# An antibody Fv against a putative pterin-4-alpha-carbinolamine dehydratase

The target is a putative pterin-4-alpha-carbinolamine dehydratase from Rhodospirillales.

Target sequence: MAKLDTSTIEAALADLPGWTLAEDGLSIARSYKFRDFNAAFGFMGRVALMAEKMDHHPEWFNVYNKVDVTLTTHSDGGVTQKDIDLARFIEAIKS

Starting Fv, numbered sequentially along each chain: VH: QVQLVQSGGGLVKPGGSLRLSCAASGFTINKFRTSWIRQAPGKGLEWVSDIQASDGKTEYADFVKGRLTISRDNVKNSMYLHMNSLRVEDTAVYYCARRNSPFDVWGQGTLVTVSA VL: EIVMTQSPGTLSLSPGETATLSCRASQMINEDYVAWYQQRRGQAPRLLIYGGDIHATDTPDRFRGSGSGTDFILTISRLEPEDFAVYYCQYYYKSDYTFGQGTKLEIK

The two are predicted to dock like this:
């Protein structure tokens, strides 16, 4: 899995409307807000199961009903197809 | 801090030319699509042109195609709008803006006045 | 092509009140591609909300986006003096850069 060029990342993000590219171009991120902690934690649980299946895990932060998700591939030093794929699964999980 | 700083506007007669400048700091300009957006006095926002992140492909609105040219200098971390054959209806404040999902960073705006 | 129509053109309110600003798309769109911008007098626009209801950097919690289909709403609770400005909605799917014509929120 190789680091994606910027045009490929840009094209992928066009279909991921809440996702942004970091200032250094090396990660993508989105914030989610839920009704309560139960919904936020349930969301994180579903994402965690998928992340384990993919062997690709997010960096994330949760306070009550808010979940901040950042995706990058540390071994490749940037955004790879694994990051894009996980972002798409995360979007499919949220309802 | 992430910002876009503009310069280069002014008063010009119809048929004249100007170059607008937009310098990025806090991010690398060629990692994002960047655009020019204008606002005529008392009017709304109107997209003018953009330049793609990696390969530098350009797009232009129909009303300005052929008269305006967008370019980018990656060494100076800057974007430019080269304006030729200006018309009175081109009078507006011109903004440069970075696209990261929607337009998340805007320059302060540069006034271009085209008047006889 | 998509047209975004904002209403009302001007809304006159007092600090502390709640403003409701409407944006109507000419056809059904995905609300995740709706953004809202604030433009104070003499300043550049700034992004407030994108992805429907995701807050941009430094957007106060009193700003909320909502809506679906063709009807989208920016709600500003507990208006502060600095909130009296012009607000633009935008549809930003792929290469579409469609702005609404703006709603001016002015102090009564």
């Amino acid at each position: 899995m190789a680091k994606l060029d910027t045009s490929t990342i840009e094209a992928a993000l066009a279909d991921l409307p809440g996702w942004t590219l970091a200032e250094d171009g090396l990660s993508i991120a989105r914030s989610y807000k839920f009704r309560d902690f139960n919904a936020a934690f349930g969301f994180m649980g579903r994402v965690a199961l998928m992340a384990e299946k993919m062997d690709h895990h997010p960096e994330w932060f949760n306070v009550y009903n808010k979940v901040d998700v950042t995706l990058t591939t540390h071994s490749d030093g940037g955004v790879t197809q694994k990051d894009i794929d996980l972002a798409r699964f995360i979007e499919a999980i949220k309802s | 801090q992430v910002q876009l700083v503009q310069s280069g506007g002014g008063l010009v007669k119809p048929g004249g030319s100007l170059r607008l400048s937009c310098a990025a700091s806090g991010f690398t300009i060629n990692k994002f699509r960047t655009s020019w957006i204008r606002q005529a006095p008392g009017k709304g926002l109107e997209w003018v042109s953009d330049i793609q992140a990696s390969d530098g492909k350009t797009e232009y609105a129909d009303f300005v195609k052929g008269r305006l040219t967008i370019s980018r200098d990656n060494v100076k971390n800057s974007m430019y709008l080269h304006m030729n054959s200006l018309r009175v209806e081109d009078t507006a404040v011109y903004y440069c803006a970075r696209r990261n999902s929607p337009f998340d960073v805007w320059g302060q705006g540069t006034l271009v006045t085209v008047s006889a | 092509e998509i047209v975004m129509t904002q209403s009302p053109g001007t809304l006159s309110l007092s600090p502390g009140e709640t403003a409701t600003l409407s944006c109507r798309a000419s056809q059904m769109i995905n609300e995740d591609y709706v953004a809202w911008y604030q433009q104070r007098r003499g300043q550049a626009p700034r992004l407030l909300i994108y992805g429907g209801d995701i807050h941009a950097t430094d957007t106060p919690d009193r700003f909320r986006g909502s809506g679906s289909g063709t009807d989208f709403i920016l709600t500003i609770s507990r208006l502060e003096p600095e909130d009296f400005a012009v607000y633009y909605c935008q549809y930003y799917y792929k290469s579409d850069y469609t702005f609404g014509q703006g709603t001016k929120l002015e102090i009564k």

All structures and binding effects described here are computed, and none has been measured.

## CDR1, CDR2 and the adjoining framework

The first trial combines VH Phe27→Tyr (CDR-H1), VH Ser54→Asn (CDR-H2) and VL Ile54→Phe (CDR-L2). The variant is predicted to bind less strongly than the starting design, which remains the template. VL Ile54 originally rests against target Gly18 and Arg30, where a ring may be too bulky, but the variant has no reliable pose to confirm this.

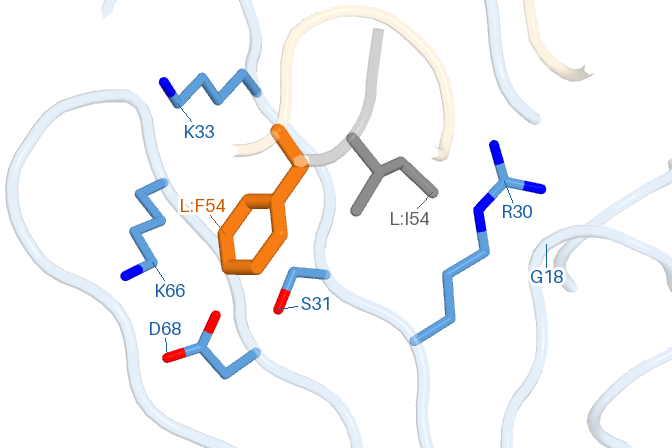
VL Ile54→Phe, with the old side chain gray, the new one orange and target residues, including Gly18 and Arg30, blue. Each close-up shows one of several predicted models, with close polar atoms joined by dashes; a bond that most other predictions lack is treated as absent in the text.

For VL Tyr33→Ile in CDR-L1, the affinity prediction is a decline from the template. Tyrosine hydrogen-bonds to the backbone of target Ala14 and lies against Pro17. The variant cannot be placed confidently, but isoleucine lacks both the hydroxyl and the flat ring that presumably suit this spot.

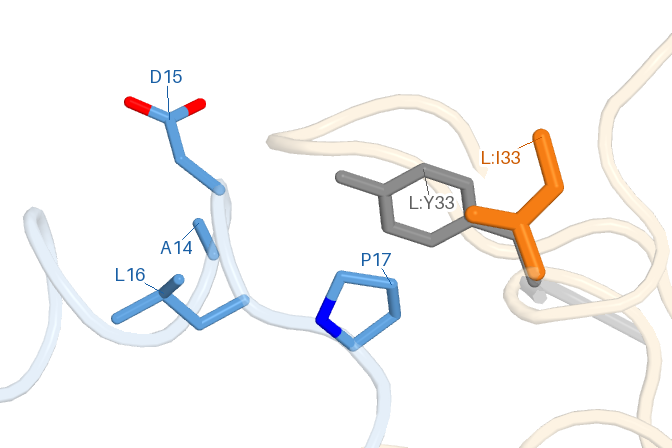
VL Tyr33→Ile beside target Ala14 to Pro17.

With VH Lys31→Arg (CDR-H1) and Ala53→Gly (CDR-H2), modelled binding seems stronger than the template's. Arginine settles against target Thr6, Leu21 and Asp24, which lysine only grazes, and hydrogen-bonds to the Glu23 backbone. Glycine trades alanine's packing against target Thr6 for a main-chain hydrogen bond to Glu10. Either change could be responsible, and both enter the template.

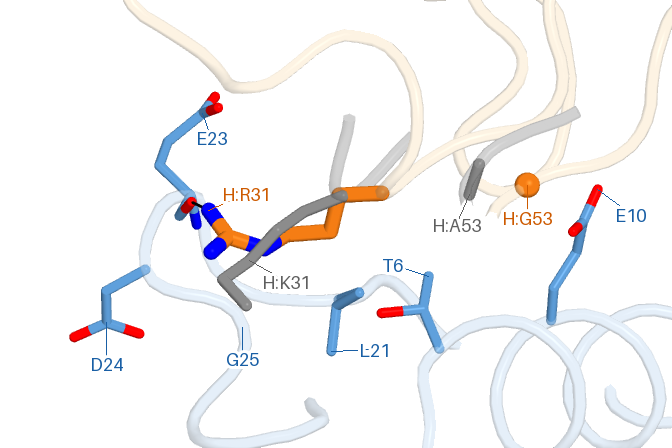
VH Lys31→Arg and Ala53→Gly with target Thr6, Glu10, Leu21, Glu23 and Asp24.

As a result of VH Ser54→Asp, predicted affinity increases greatly. Serine already hydrogen-bonds to target Ser7, whereas aspartate packs against both Thr6 and Ser7 and bonds to their backbones. A carboxylate plausibly suits the exposed amides at the start of this helix, despite nearby target Asp5 and lost hydrogen bonds to Glu10 and Asp15. The change is kept.

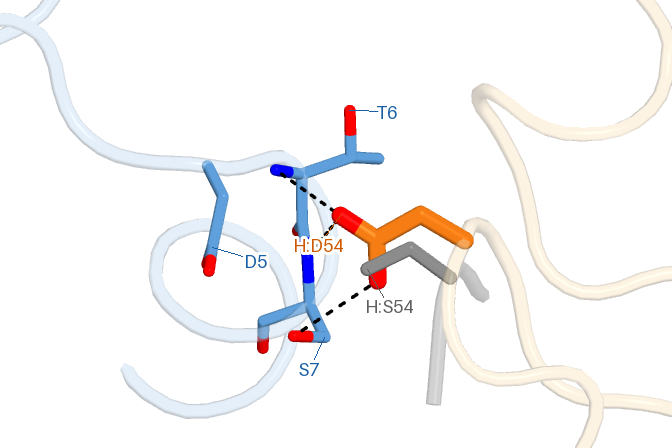
VH Ser54→Asp beside target Asp5, Thr6 and Ser7.

The framework change VL Tyr50→Arg is flagged as a predicted affinity loss. Both side chains lie against target Gly18 and Thr20. Elsewhere, VH Gln52 gains contacts with target Ser7 and Glu10, while VH Arg31 leaves target Leu21. These shifts do not clearly explain the loss, and the template retains tyrosine.

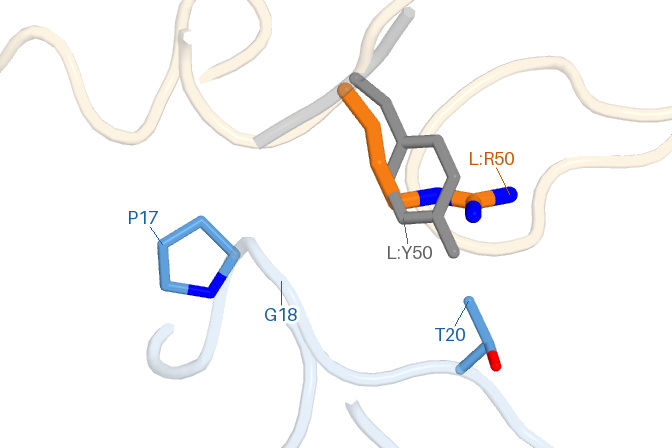
VL Tyr50→Arg beside target Pro17, Gly18 and Thr20.

A variant carrying VH Phe27→His, VH Gln52→Asn (CDR-H2) and VL Ile54→Ser is expected to bind less strongly. The small serine gives up isoleucine's packing against target Gly18 and Arg30. That may outweigh new hydrogen bonds from VH Asn52 to target Glu10 and from the VL Gly51 backbone to target Arg30. VH residue 27 stays peripheral.

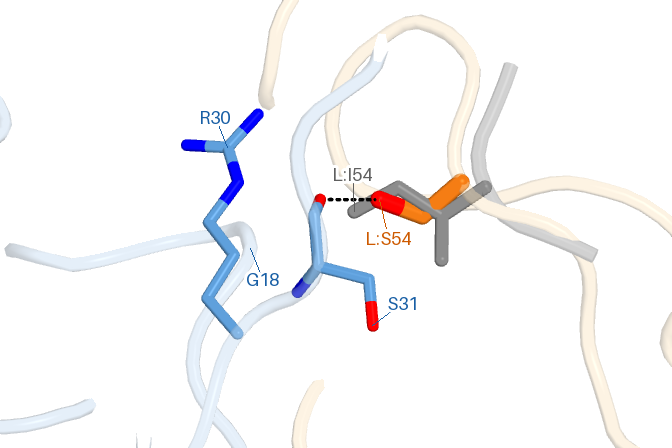
VL Ile54→Ser with target Gly18, Arg30 and Ser31.

For VH Phe32→Val (CDR-H1) with VL Asp32→Leu and Tyr33→Lys (CDR-L1), the prediction is a steep decline in affinity. No dependable pose emerges. The changes remove the rings covering target Leu21 and Pro17, along with the salt bridge that VL Asp32 makes to target Lys94, and any of these could matter.

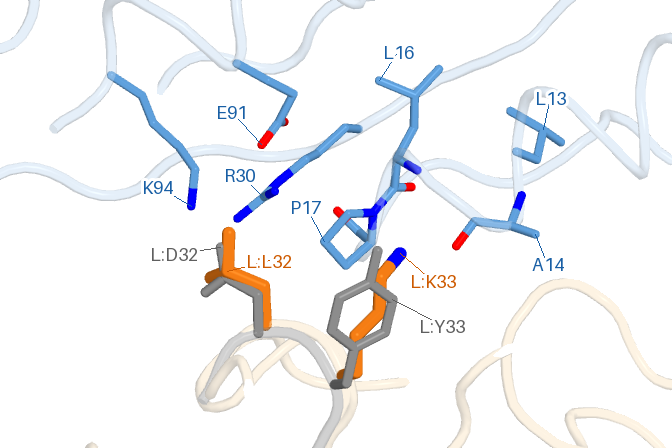
VL Asp32→Leu and Tyr33→Lys, overlaid on the template's pose near target Ala14, Pro17 and Lys94.

## CDR-H3 and the surroundings of target Pro17

With VH Arg99→Gln and Ser101→Asn in CDR-H3, plus VL Tyr50→Arg, computed binding strength is higher than the template's. Where serine merely brushes the target, asparagine hydrogen-bonds to the backbones of Leu13, Leu16 and Trp19 and packs against Pro17. Its amide, both donor and acceptor, seems well matched to the main chain where this helix gives way to a loop. VH Gln99 only skims target Glu10, VL Arg50 keeps tyrosine's packing partners, and VL Tyr92 gains a hydrogen bond to the target Pro17 backbone. This trial cannot apportion the credit, and all three changes join the template.

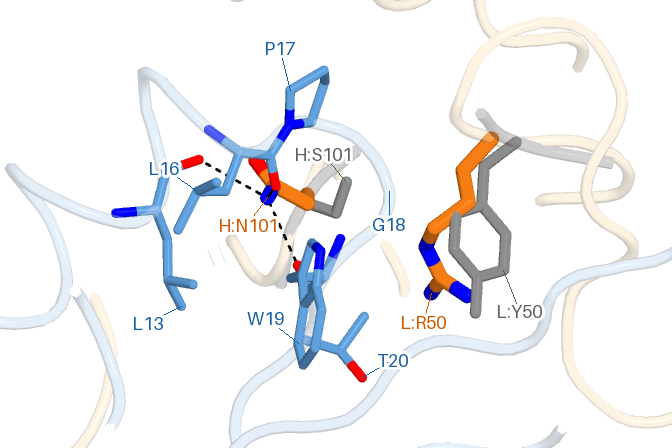
VH Ser101→Asn and VL Tyr50→Arg with target Leu13 and Leu16 to Thr20.

Following VL Asp32→Arg and Gly51→Val (CDR-L2), predicted affinity decreases. The new arginine forms a salt bridge with target Glu91 but also approaches the like-charged Arg30. Meanwhile VL Arg50 and Ile54 lose packing against target Thr20 and Gly18, respectively. Repulsion or a displaced CDR-L2 could be to blame.

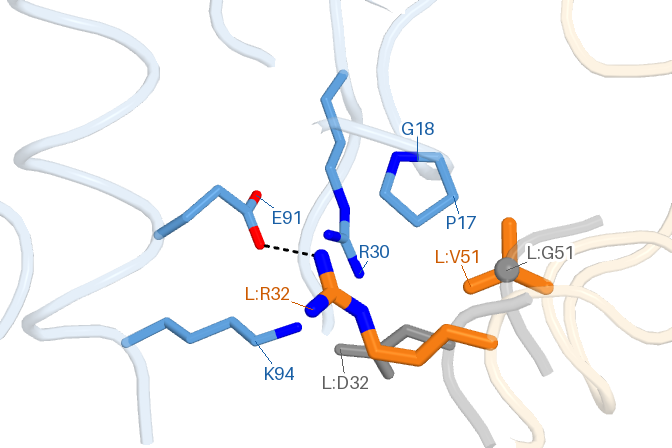
VL Asp32→Arg and Gly51→Val near target Pro17, Gly18, Arg30 and Glu91.

The combination of VH Gln52→Asp, VH Arg98→His (CDR-H3) and VL Arg50→Leu registers as a large predicted affinity loss. With no trustworthy pose, only the template's contacts offer clues. Aspartate would put a negative charge beside target Glu10, where glutamine hydrogen-bonds, and histidine is unlikely to preserve the salt bridge to target Glu23. Leucine may also fit target Gly18 and Thr20 less well.

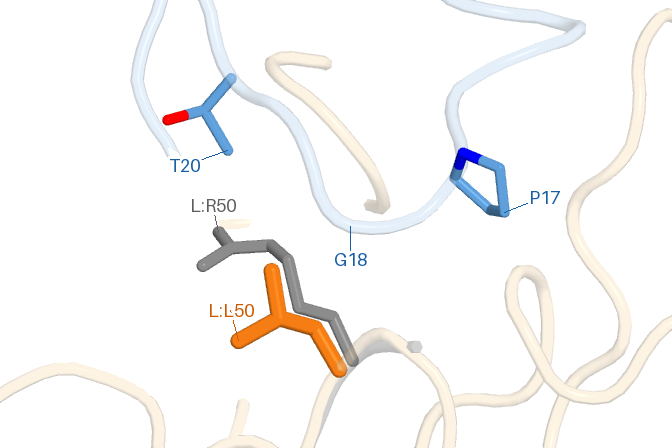
VL Arg50→Leu, overlaid on the template's pose beside target Pro17, Gly18 and Thr20.

The lone reversion VL Arg50→Tyr is predicted to bind less strongly, so arginine stays. Tyrosine still meets target Gly18 and Thr20, but VL Tyr92 loses its packing against target Pro17 as VL Asp32 gains it. Since tyrosine is preferred before the CDR-H3 changes and arginine after them, this position appears to depend on that loop.

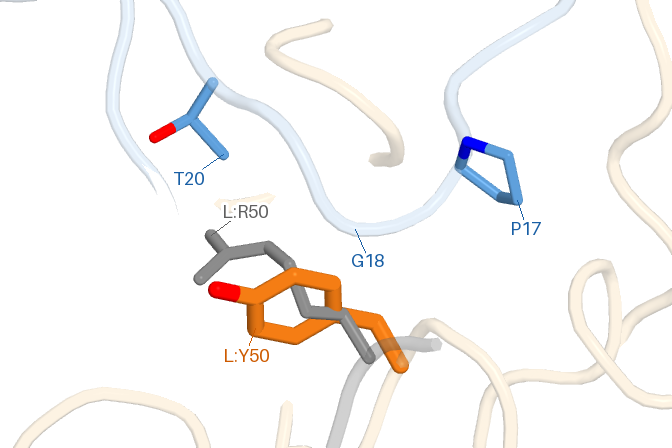
VL Arg50→Tyr beside target Pro17, Gly18 and Thr20.

## VH contacts at the target's first helix and acidic loop

For the reversion VH Asp54→Ser, the prediction shows no real departure from the template's affinity. Serine hydrogen-bonds to target Thr6 and the Ser7 backbone, and VH Gln52 gains packing against target Glu10. In this background, these contacts apparently compensate for aspartate's broader ones. The template keeps aspartate.

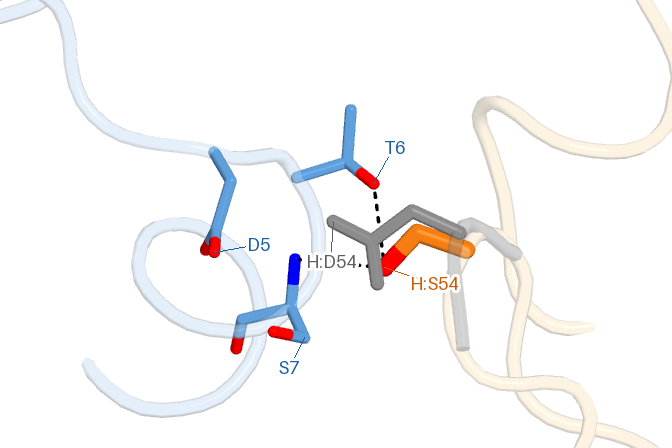
VH Asp54→Ser beside target Asp5, Thr6 and Ser7.

With VH Arg31→Gln and Phe32→His, modelled binding seems level with the template, which is retained. Glutamine keeps the hydrogen bond to the target Glu23 backbone while releasing Asp24 and Gly25. Histidine covers target Leu21 as phenylalanine does, suggesting that another ring can serve.

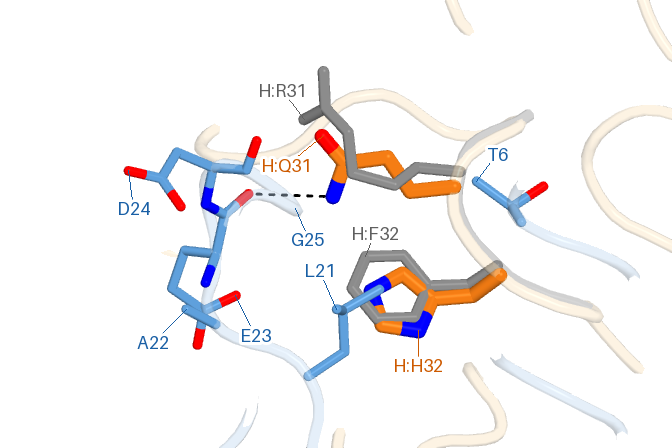
VH Arg31→Gln and Phe32→His with target Thr6 and Leu21 to Gly25.

As a result of VH Gln52→Ser, VH Asp54→Ser and VL Arg50→Tyr, predicted affinity falls sharply. VH Ser52 still bonds to target Glu10 but no longer packs against Ser7. VH Ser54 scarcely reaches target Thr6 and Ser7, although VH Asp55 picks up bonds to the latter. The tyrosine keeps its usual contacts but is already unfavorable alone, and loosening CDR-H2 may compound that cost.

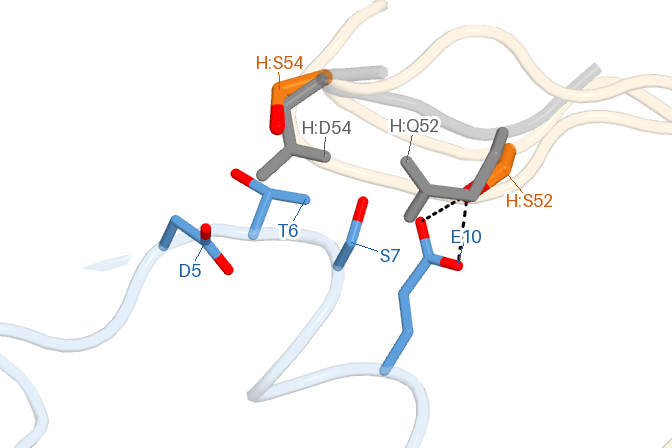
VH Asp54→Ser and Gln52→Ser with target Asp5, Thr6, Ser7 and Glu10.

The trial of VH Asp54→Ser, VH Asn101→Ala and VL Gly51→Tyr is flagged as a large predicted loss of affinity. The complex cannot be modelled with confidence. Because the serine is tolerated alone, suspicion falls on alanine, which cannot make asparagine's side-chain hydrogen bonds, and on tyrosine, which may crowd target Pro17.

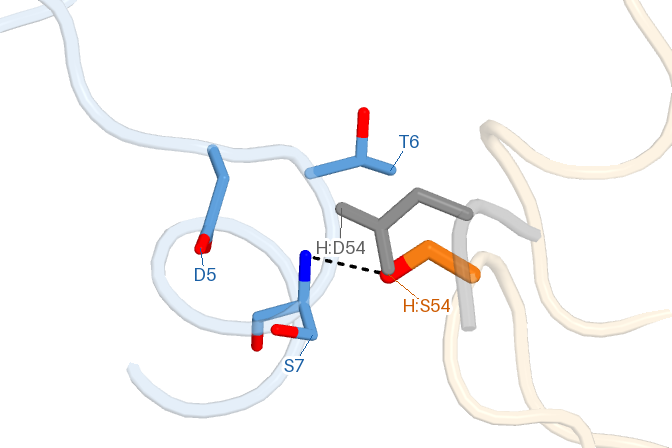
VH Asp54→Ser near target Asp5, Thr6 and Ser7.

## Along the target loop from Pro17 to Gly25

The variant with VH Asn101→Phe and VL Arg50→Leu is expected to bind far less strongly. Phenylalanine lies against target Glu10, Leu13 and Ala14 but forfeits asparagine's bonds to the backbone. Leucine hardly reaches target Gly18 and Thr20, and VL Tyr92 disengages from target Pro17. Hydrophobic bulk seems a poor substitute for this polar pair.

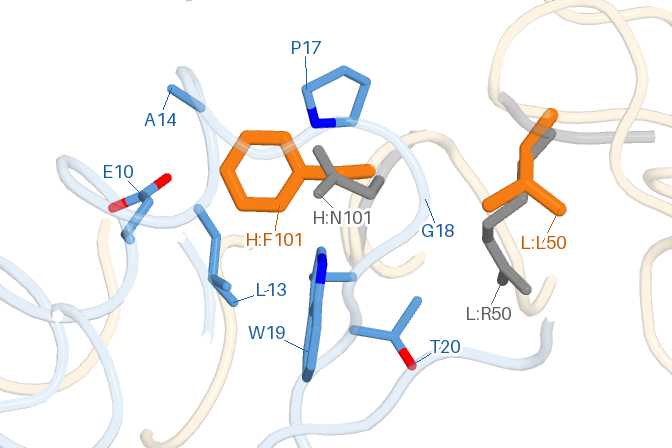
VH Asn101→Phe and VL Arg50→Leu with target Glu10, Leu13, Ala14 and Pro17 to Thr20.

For VL Arg50→Asn, the computed affinity declines from the template's. Asparagine makes only glancing contact with target Pro17, Gly18 and Thr20, and is probably too short to cover the surface that arginine spans.

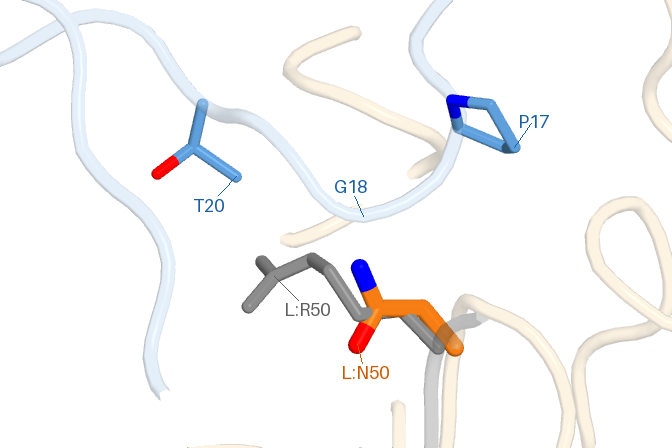
VL Arg50→Asn beside target Pro17, Gly18 and Thr20.

With VH Arg31→Asn, predicted binding strength seems about level with the template's. Arginine's hydrogen bonds to the target Glu23 and Asp24 backbones disappear, as does a bond from VH Asp54 to target Thr6. These contacts appear dispensable here, though the template keeps arginine.

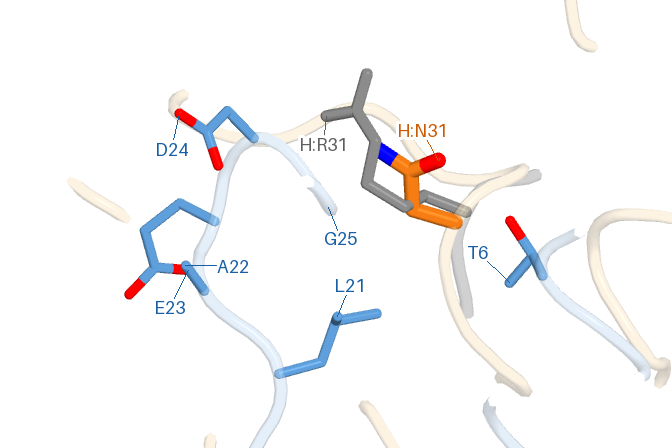
VH Arg31→Asn with target Thr6 and Leu21 to Gly25.

## The interface as a whole

The best design carries VH Lys31→Arg, Ala53→Gly, Ser54→Asp, Arg99→Gln and Ser101→Asn, together with VL Tyr50→Arg. It is predicted to bind far more strongly than the starting Fv, through a confidently modelled interface.

Final sequence: VH: QVQLVQSGGGLVKPGGSLRLSCAASGFTINRFRTSWIRQAPGKGLEWVSDIQGDDGKTEYADFVKGRLTISRDNVKNSMYLHMNSLRVEDTAVYYCARQNNPFDVWGQGTLVTVSA VL: EIVMTQSPGTLSLSPGETATLSCRASQMINEDYVAWYQQRRGQAPRLLIRGGDIHATDTPDRFRGSGSGTDFILTISRLEPEDFAVYYCQYYYKSDYTFGQGTKLEIK

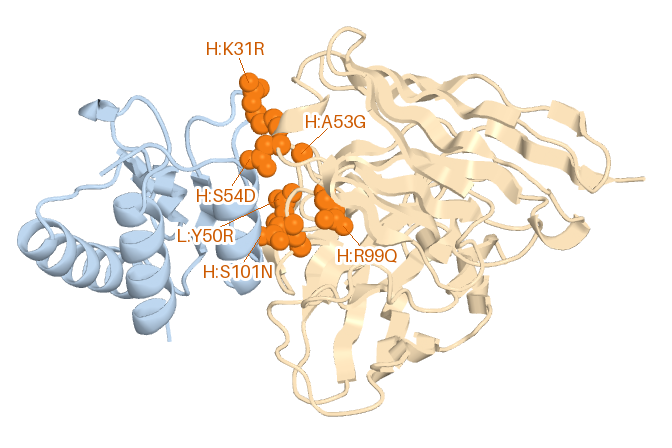
The final complex, with the target pale blue, the binder pale orange and side chains that differ from the start as orange spheres.

The predictions favor a binder that hydrogen-bonds to the target's exposed backbone and packs closely around Pro17 to Leu21. At the center, they favor an amide at VH 101, although its contribution is never isolated, and a long arginine at VL 50 once VH Gln99 and Asn101 are present. Tyrosines at VL 33 and 92 cover target Pro17, VL Ile54 covers target Gly18, and a ring at VH 32 covers target Leu21. VH Asn100 also bonds to the target backbone, but like VL Tyr92 it is untested.

At the start of the target helix, the models prefer polar side chains at VH 52 and 54, with aspartate at 54 far better than serine in one background and equivalent in another. VH Arg33 and Arg98 supply positive partners for target Glu10 and Glu23, whereas VH 31 tolerates neutral amides. The predictions disfavor isoleucine at VL 33 and shorter side chains at VL 50. On the weaker evidence of combined changes, they also argue against hydrophobic residues at VH 101, added bulk at VL 51, a much larger or smaller residue at VL 54, and an acid facing target Glu10.